The target is an OsmC family protein from Halomonas lutea, and the binder is a 70-residue minibinder of three helices. The structures and the binding effects discussed here are all computed; they are plausible, but none has been measured.

Target sequence: MGISVTTERNGTLRQQVQVDSFESFVTDAPLEFGGEASAPDAHDHFDLSLGVCKADDCDHLCTAQGTSLQGVTAHVLRDDSKERQGIYRLDVTLTFHGIEDEASAKRLHEITDRCPIHRLMTASQVEITSHVDLA
Starting design: MSLREQAREVLARLVRRAEEAGYDRVDRLARYLERKRERYASLGALDSEEGYDRFVERMARIVERVLARQ

Here is the predicted structure of the unmutated complex.
Amino acid sequence: MGISVTTERNGTLRQQVQVDSFESFVTDAPLEFGGEASAPDAHDHFDLSLGVCKADDCDHLCTAQGTSLQGVTAHVLRDDSKERQGIYRLDVTLTFHGIEDEASAKRLHEITDRCPIHRLMTASQVEITSHVDLA
Amino acid sequence: MSLREQAREVLARLVRRAEEAGYDRVDRLARYLERKRERYASLGALDSEEGYDRFVERMARIVERVLARQ
């Protein structure tokens, strides 16, 4: 199954995204690239994958430790001002709901730096193969 | 006037220039540029002259590209 990204119509940059059998959603391009900024773009999806991973990791760890965690919010800020020079910065802030001790929150934060997506972005050799089909 | 306030004024001027050039979706452009300003502010970029200058240059380039496509 996998992921399918299909152009919505000629002349637009909106795309329909299908992940396996989940409900589909739309992406769009930024205004400066000719889109309408009507939906999250590719950079937004890249960044949010990290946020999801960090929040997941925190929730998993807290459940295993039996803490009173009520939830986690991961806020991800992008600084892509030097992207053309090969520098892409993501600033993640984790908010732990229901934990009253700042020292405990900091310890949890330090552990989440090892989440799988973090490692994928910073330490993995990514191999990409491309093929062409006609329809 | 603070750099943050100056940033808001620059955006207003850029949107007015786009409208004068015939761009008809000015509300969309204004909201898009405001979202960018909020991101730069959150990063602390509008707290220095260098960050402010980079912000202004980038916003102007966005408007230029938007107008070139109409």
């Amino acid at each position: 199954m996998g992921i399918s990204v299909t152009t919505e119509r000629n002349g637009t940059l909106r795309q329909q995204v299908q992940v396996d059998s989940f409900e589909s959603f739309v992406t769009d391009a930024p205004l400066e690239f000719g889109g309408e900024a009507s939906a999250p773009d590719a950079h937004d999806h890249f960044d949010l994958s990290l946020g999801v991973c960090k929040a997941d990791d925190c929730d998993h760890l807290c459940t295993a430790q039996g803490t009173s965690l009520q939830g986690v919010t991961a806020h991800v800020l992008r600084d892509d001002s030097k992207e053309r020079q090969g520098i892409y910065r993501l600033d993640v802030t984790l908010t732990f709901h229901g934990i009253e001790d700042e020292a405990s929150a900091k310890r949890l934060h330090e552990i989440t730096d090892r989440c799988p997506i973090h490692r994928l972005m910073t330490a993995s050799q990514v191999e990409i193969t491309s093929h062409v089909d006609l329809a | 006037m603070s750099l943050r306030e100056q940033a808001r004024e620059v955006l207003a001027r850029l949107v007015r220039r786009a409208e004068e050039a015939g761009y008809d979706r000015v509300d969309r452009l204004a909201r898009y540029l405001e979202r960018k300003r909020e991101r730069y502010a959150s990063l602390g970029a509008l707290d220095s002259e260098e960050g402010y200058d980079r912000f202004v240059e980038r916003m102007a380039r966005i408007v230029e590209r938007v107008l070139a496509r109409q």

The starting design lays its second and third helices against the target, while the first helix makes no listed contact. On helix 2, R28 packs against the target's L31 and E36 and forms a salt bridge with E36. Y32 packs on L31, E32 and A37 and hydrogen-bonds to E32, and L43 lies on L77 and D79. On helix 3, R58 pairs with the target's D80, I62 and R65 pack on E32, V66 on L31, and R69 on F33 and G34. Some like charges also sit close together: binder R39 near target R78, and binder R54 near target K82. The site is therefore mixed, with a greasy patch around L31 and L77, several acidic residues, and a few basic ones. In what follows, each design is compared with the reference, meaning the best design so far, which at the outset is the starting design.

The first design carries the substitution L43A, in helix 2. It comes out ahead of the starting design in the prediction and becomes the reference. L43 packs on the target's L77 and D79, whereas A43 keeps only L77. Leucine is greasy and D79 is charged, so giving up that contact may cost little. Elsewhere, R28 loses its packing and salt bridge with E36, which makes the gain all the more notable.

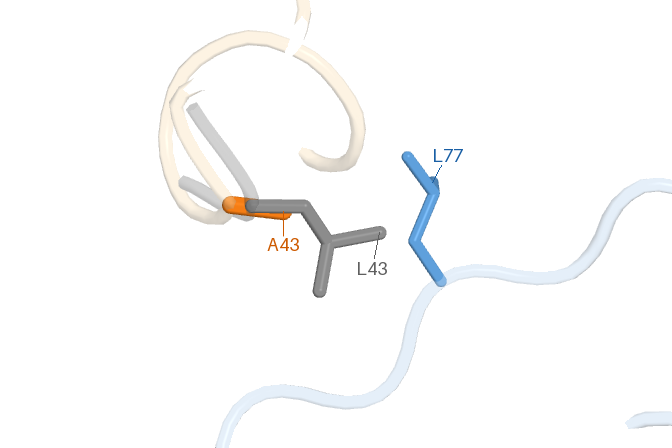
Close-up of L43A with target residue L77; the old side chain is gray, the new one orange and the target blue. The close-ups each come from a single predicted structure, whose polar contacts are dashed; the text follows the consensus of the predictions, so the two can differ.

The substitution R54N, in helix 3, is tried next. Its predicted effect is negative, and the reference stays as it is. R54 only grazes the target's D79, and N54 instead lies lightly against S81 and K82. Binder E50 gains a salt bridge with K82, but Y40 shifts its packing from L77 to S81, and V66 loses E32. Asparagine has no charge to offer the acidic D79, which may be part of the cost.

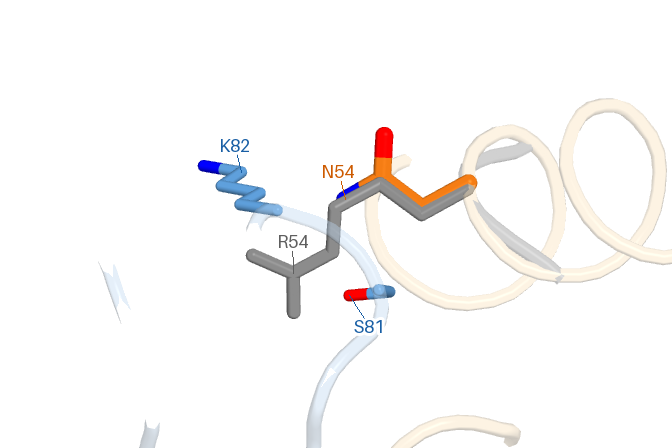
Close-up of R54N with target residues S81 and K82.

R35Y replaces an arginine in helix 2 with tyrosine. The modelled interaction gets much weaker, and the substitution is not kept. In the reference, the R35 side chain hydrogen-bonds to the backbone of the target's A37. With Y35 the model finds no trustworthy placement for the binder, so no new contacts can be read. Tyrosine is a bulky, uncharged ring, and it probably cannot stand in for the long, charged arginine here.

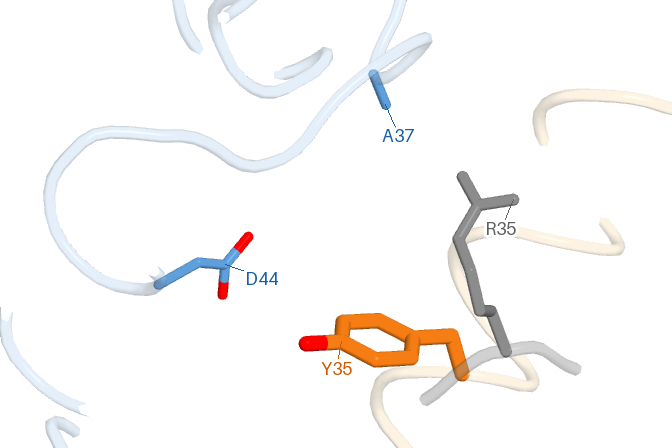
Close-up of R35Y with target residues A37 and D44.

Three helix 3 arginines change together in the next design: R54N, R65L and R69F. Predicted binding is far weaker than for the reference, which is retained. Beforehand, R54 grazes D79, R65 lies lightly against E32 and F33, and R69 packs on F33 and G34. Afterwards the binder has no dependable pose. The design removes three positive charges from a face that meets acidic residues, a likely handicap. R54N is already unfavorable alone, but the shares of the other two cannot be separated.

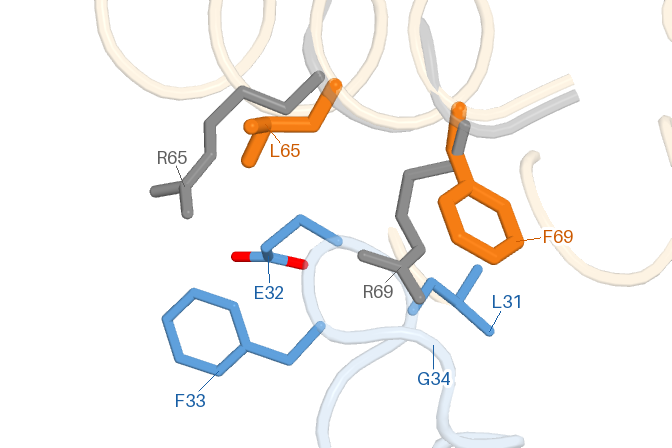
Close-up of R65L and R69F with target residues L31, E32, F33 and G34.

Another triple combines R28K and Y40E in helix 2 with R61E in helix 3. It is predicted to diminish binding, so the reference holds. K28 still packs on L31 and adds a salt bridge and a backbone hydrogen bond to the target's E36, while binder R25 also pairs with E36. The other two positions fare differently: E40 loses the packing of Y40 on L77, and E61 loses the hydrogen bond from R61 to the backbone of S81. R58 also drops its salt bridge with D80. Placing new negative charges near D79 and D80 is a plausible reason for the setback, though the three substitutions are not tested apart.

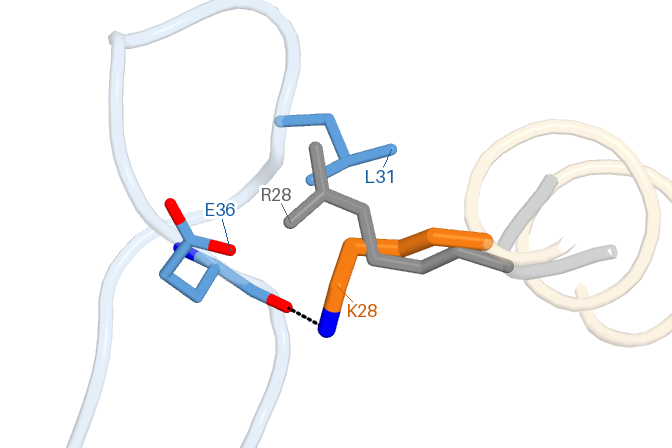
Close-up of R28K with target residues L31 and E36.

At the same helix 2 position, R28Y is tried alone. It comes out far behind the reference in the prediction and is dropped. R28 packs on the target's L31 at this stage, and with Y28 the modelled complex offers no reliable pose. Tyrosine can still be greasy toward L31, but it brings no positive charge to a site beside E36, which may be what matters.

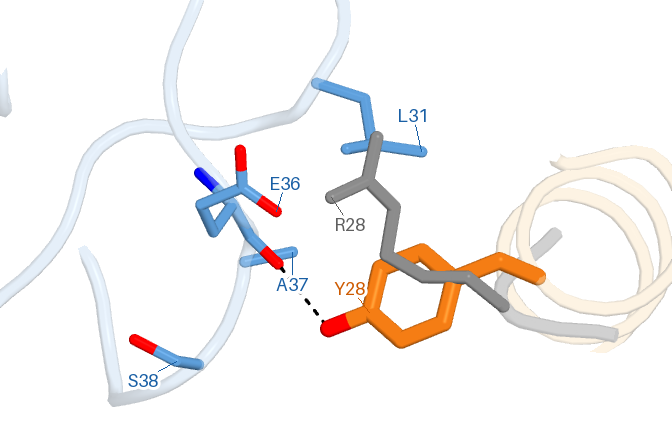
Close-up of R28Y with target residues L31, E36, A37 and S38.

One turn further along helix 2 comes Y32V. This substitution is predicted to boost binding, and the design carrying it becomes the new reference. Y32 packs on L31, E32 and A37 and hydrogen-bonds to E32; V32 keeps only L31. In exchange, R28 regains its packing on E36 and hydrogen-bonds to that residue's backbone, and L29 now packs on L31. R58 loses D80 and I62 loses E32. A small greasy side chain seems to suit L31, and the neighboring contacts may make up for the lost hydrogen bond.

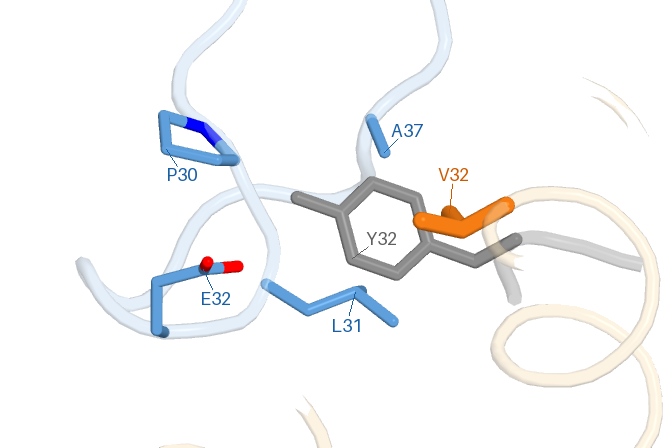
Close-up of Y32V with target residues P30, L31, E32 and A37.

The next design changes three arginines at once: R28H and R39W in helix 2, and R65Y in helix 3. The predicted effect is strongly negative, and the reference is unchanged. R28 holds L31 and E36, R39 forms a salt bridge with the target's D44 while lying near the like-charged R78, and R65 packs on E32 and pairs with D80. None of this can be traced in the variant, which lacks a credible pose. Losing firm positive charge opposite E36, D44 and D80 is a reasonable suspect, but the blame cannot be divided.

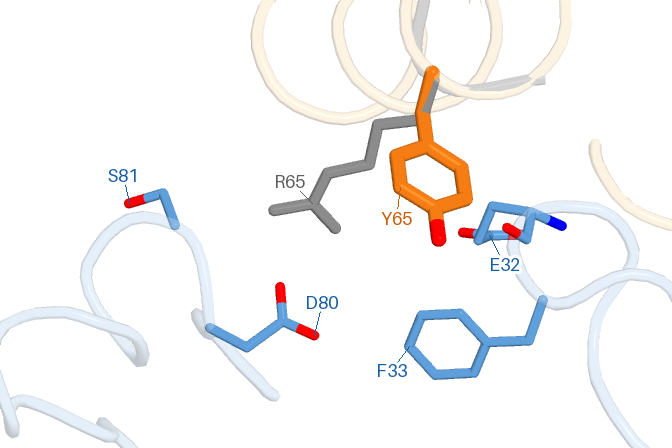
Close-up of R65Y with target residues E32, F33, D80 and S81.

R69S shortens a side chain near the end of helix 3. Predicted binding is about level with the reference, and the substitution is not carried forward. R69 packs on the target's E32, F33 and G34, while S69 touches only E32. The lost contacts therefore appear to contribute little, and a small polar residue looks tolerable here.

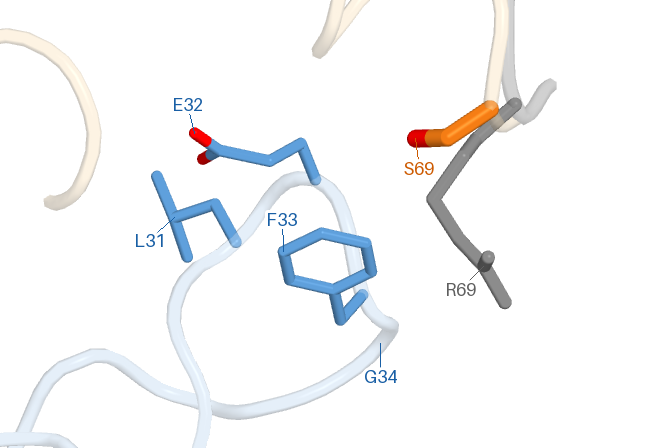
Close-up of R69S with target residues L31, E32, F33 and G34.

R65I tests a greasy side chain in the middle of the helix 3 contact. The modelled interaction becomes far weaker, and the reference keeps its arginine. I65 still packs on E32, but the salt bridge between R65 and the target's D80 is gone. R58 gains a salt bridge with E32 while losing its packing on D79; L29 and A43 also lose contacts, with L31 and H75. Since the packing on E32 survives, the missing charge is the likelier problem.

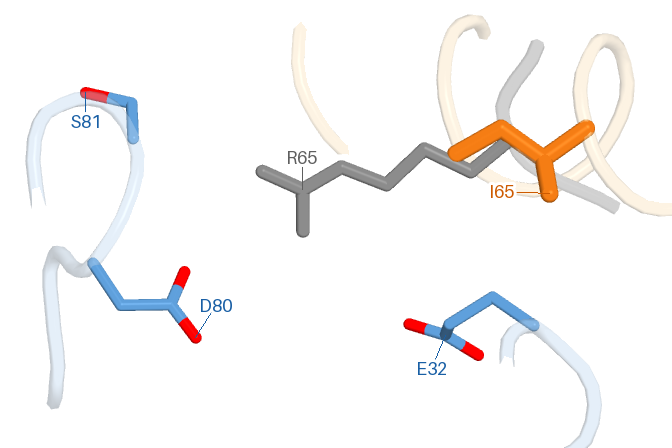
Close-up of R65I with target residues E32, D80 and S81.

R17L in helix 1 is joined by V32Y and R39Q in helix 2; the second of these restores the starting residue at position 32. This design falls far behind the reference in the prediction and is set aside. Y32 regains its hydrogen bond to E32 and packs on P30, L31 and A37, and R58 gains salt bridges with E32 and D80. Against that, Q39 is uncharged and gives up the salt bridge with D44, and L29 loses L31. Position 17 touches nothing before or after. The outcome agrees with the earlier preference for V32, but does not isolate it.

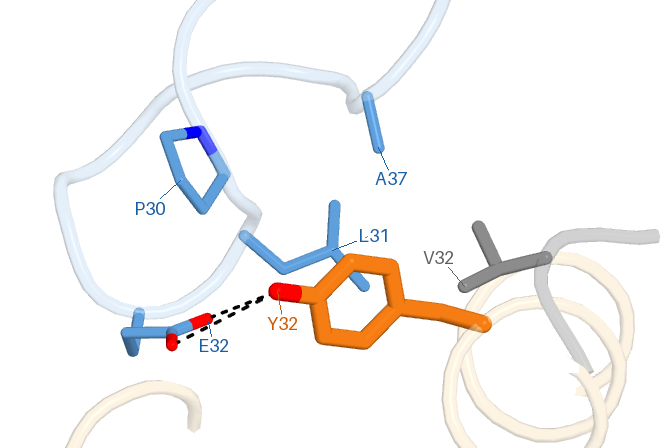
Close-up of V32Y with target residues P30, L31, E32 and A37.

S2T near the N-terminus, S42A in helix 2 and E64R in helix 3 are introduced together. Predicted binding is stronger, and all three substitutions enter the reference. S42 packs on the target's H75 and hydrogen-bonds to it through its own backbone; A42 retains the packing alone. Positions 2 and 64 have no steady target contact in either design. R58 loses its packing and salt bridge with D79 and ends up near the like-charged R78. The contacts do not account for the gain, and it cannot be assigned to any one of the three.

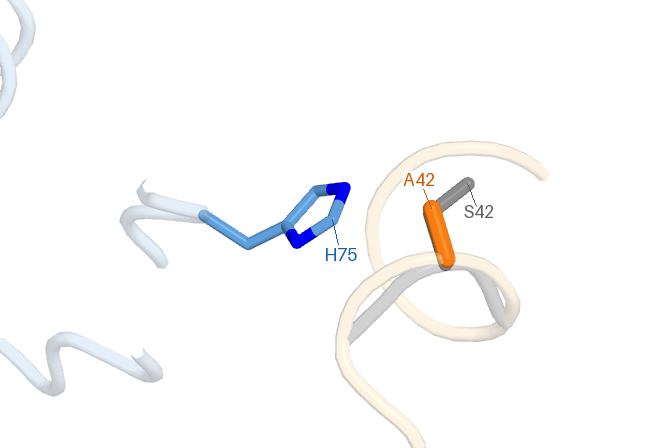
Close-up of S42A with target residue H75.

Y40W exchanges one aromatic residue for a larger one in helix 2. It comes out behind in the prediction, and Y40 stays. Both side chains pack on the target's L77, and R58 even recovers its packing and salt bridge with D79. The listed contacts do not explain the loss; tryptophan's extra bulk may be poorly accommodated.

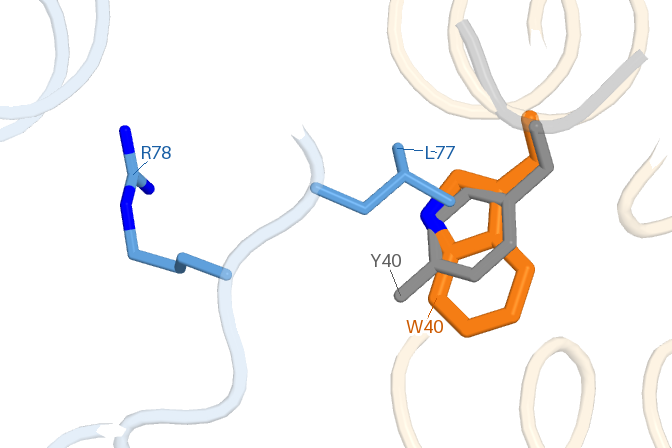
Close-up of Y40W with target residues L77 and R78.

L29D puts an acid where helix 2 has a leucine. The substitution is predicted to diminish binding severely, and it is rejected. L29 packs on the target's L31, and with D29 no convincing pose remains. A charged side chain is a poor partner for a greasy leucine, which probably explains much of the damage.

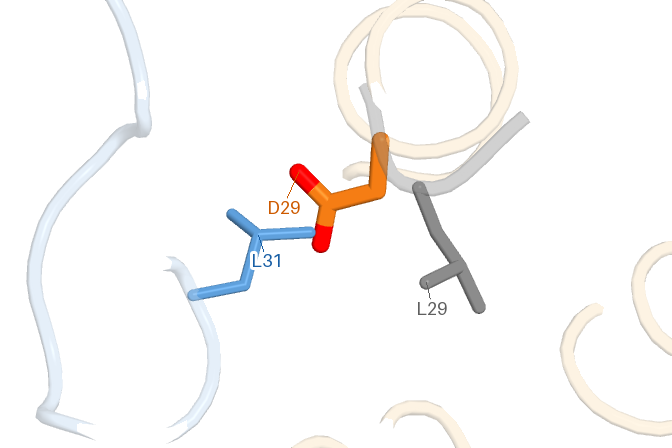
Close-up of L29D with target residue L31.

E20A lies in helix 1, away from the interface. The predicted effect is close to neutral, and the reference does not change. Neither E20 nor A20 has a steady target contact, so a flat result is unsurprising.

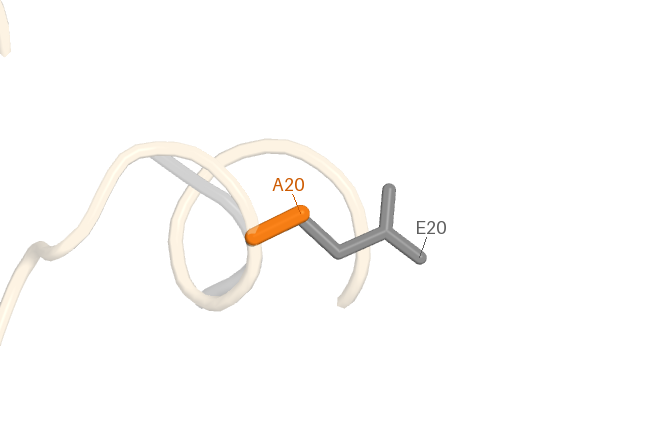
Close-up of E20A, with no target residue near enough to be drawn.

M1D at the N-terminus, R17L in helix 1 and V26A in helix 2 form another triple. The modelled interaction gets weaker, and none of the three is adopted. No changed position touches the target before or after, so the contacts give no reason. An effect within the binder itself is possible, but nothing here shows it.

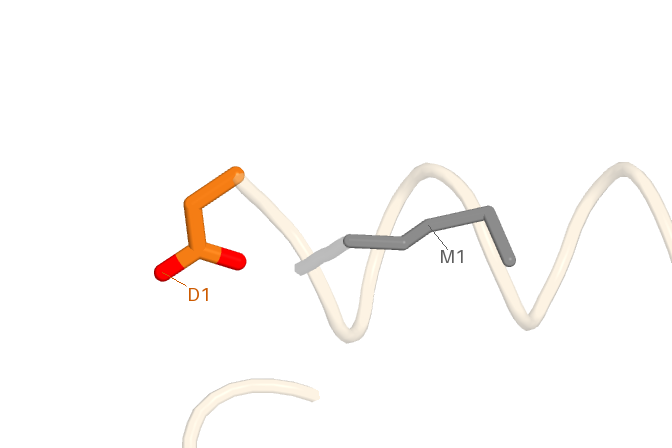
Close-up of M1D from the design that also carries R17L and V26A, with no target residue near enough to be drawn.

M1D is then tested alone. Predicted binding is essentially unchanged, and the reference stands. D1 makes no steady contact, although R25 gains a salt bridge with the target's E36. M1D by itself therefore seems an unlikely source of the triple's loss, which points toward R17L, V26A or the combination.

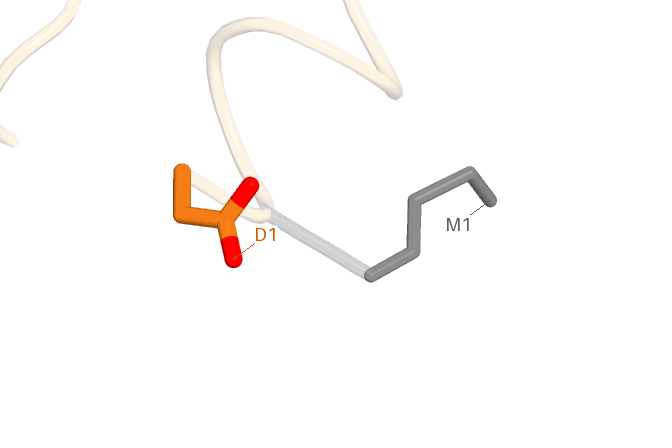
Close-up of M1D as a single substitution, with no target residue near enough to be drawn.

The overall best is thus the design carrying L43A, Y32V, S2T, S42A and E64R, and its predicted binding is far stronger than that of the starting design.

Final design: MTLREQAREVLARLVRRAEEAGYDRVDRLARVLERKRERYAAAGALDSEEGYDRFVERMARIVRRVLARQ

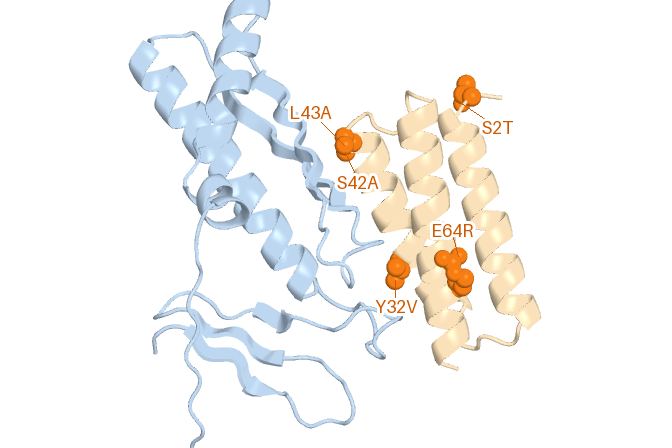
The whole final complex, with the target pale blue, the binder pale orange and the side chains that differ from the start shown as orange spheres.

For this target, the predictions favor a binder whose second helix sets small or greasy residues against L31, H75 and L77, framed by arginines that reach the acidic residues and exposed backbone. At position 29 leucine suits L31, and an acid there is strongly disfavored. Valine is preferred to tyrosine at 32, and alanine to leucine at 43. Alanine at 42 keeps its packing on H75, but was only tested in company. Position 40 favors tyrosine over the larger tryptophan.

Arginine is the safest choice at 28, 35 and 65, where single changes to tyrosine, tyrosine and isoleucine respectively are all predicted to be very costly. Lysine at 28 keeps the contact with E36, but its own effect is unknown. Arginine also looks better than asparagine at 54. At 39 and 61 it forms salt bridges with D44 and D80 in the final model, although replacements there were only tried in groups. Position 69 is more forgiving, since serine does about as well as arginine. What to avoid, on this evidence, is an acid against L31 and the loss of positive charge opposite E36 and D80. Extra contacts alone are a weak guide, because both L43A and Y32V are predicted to help while giving some up.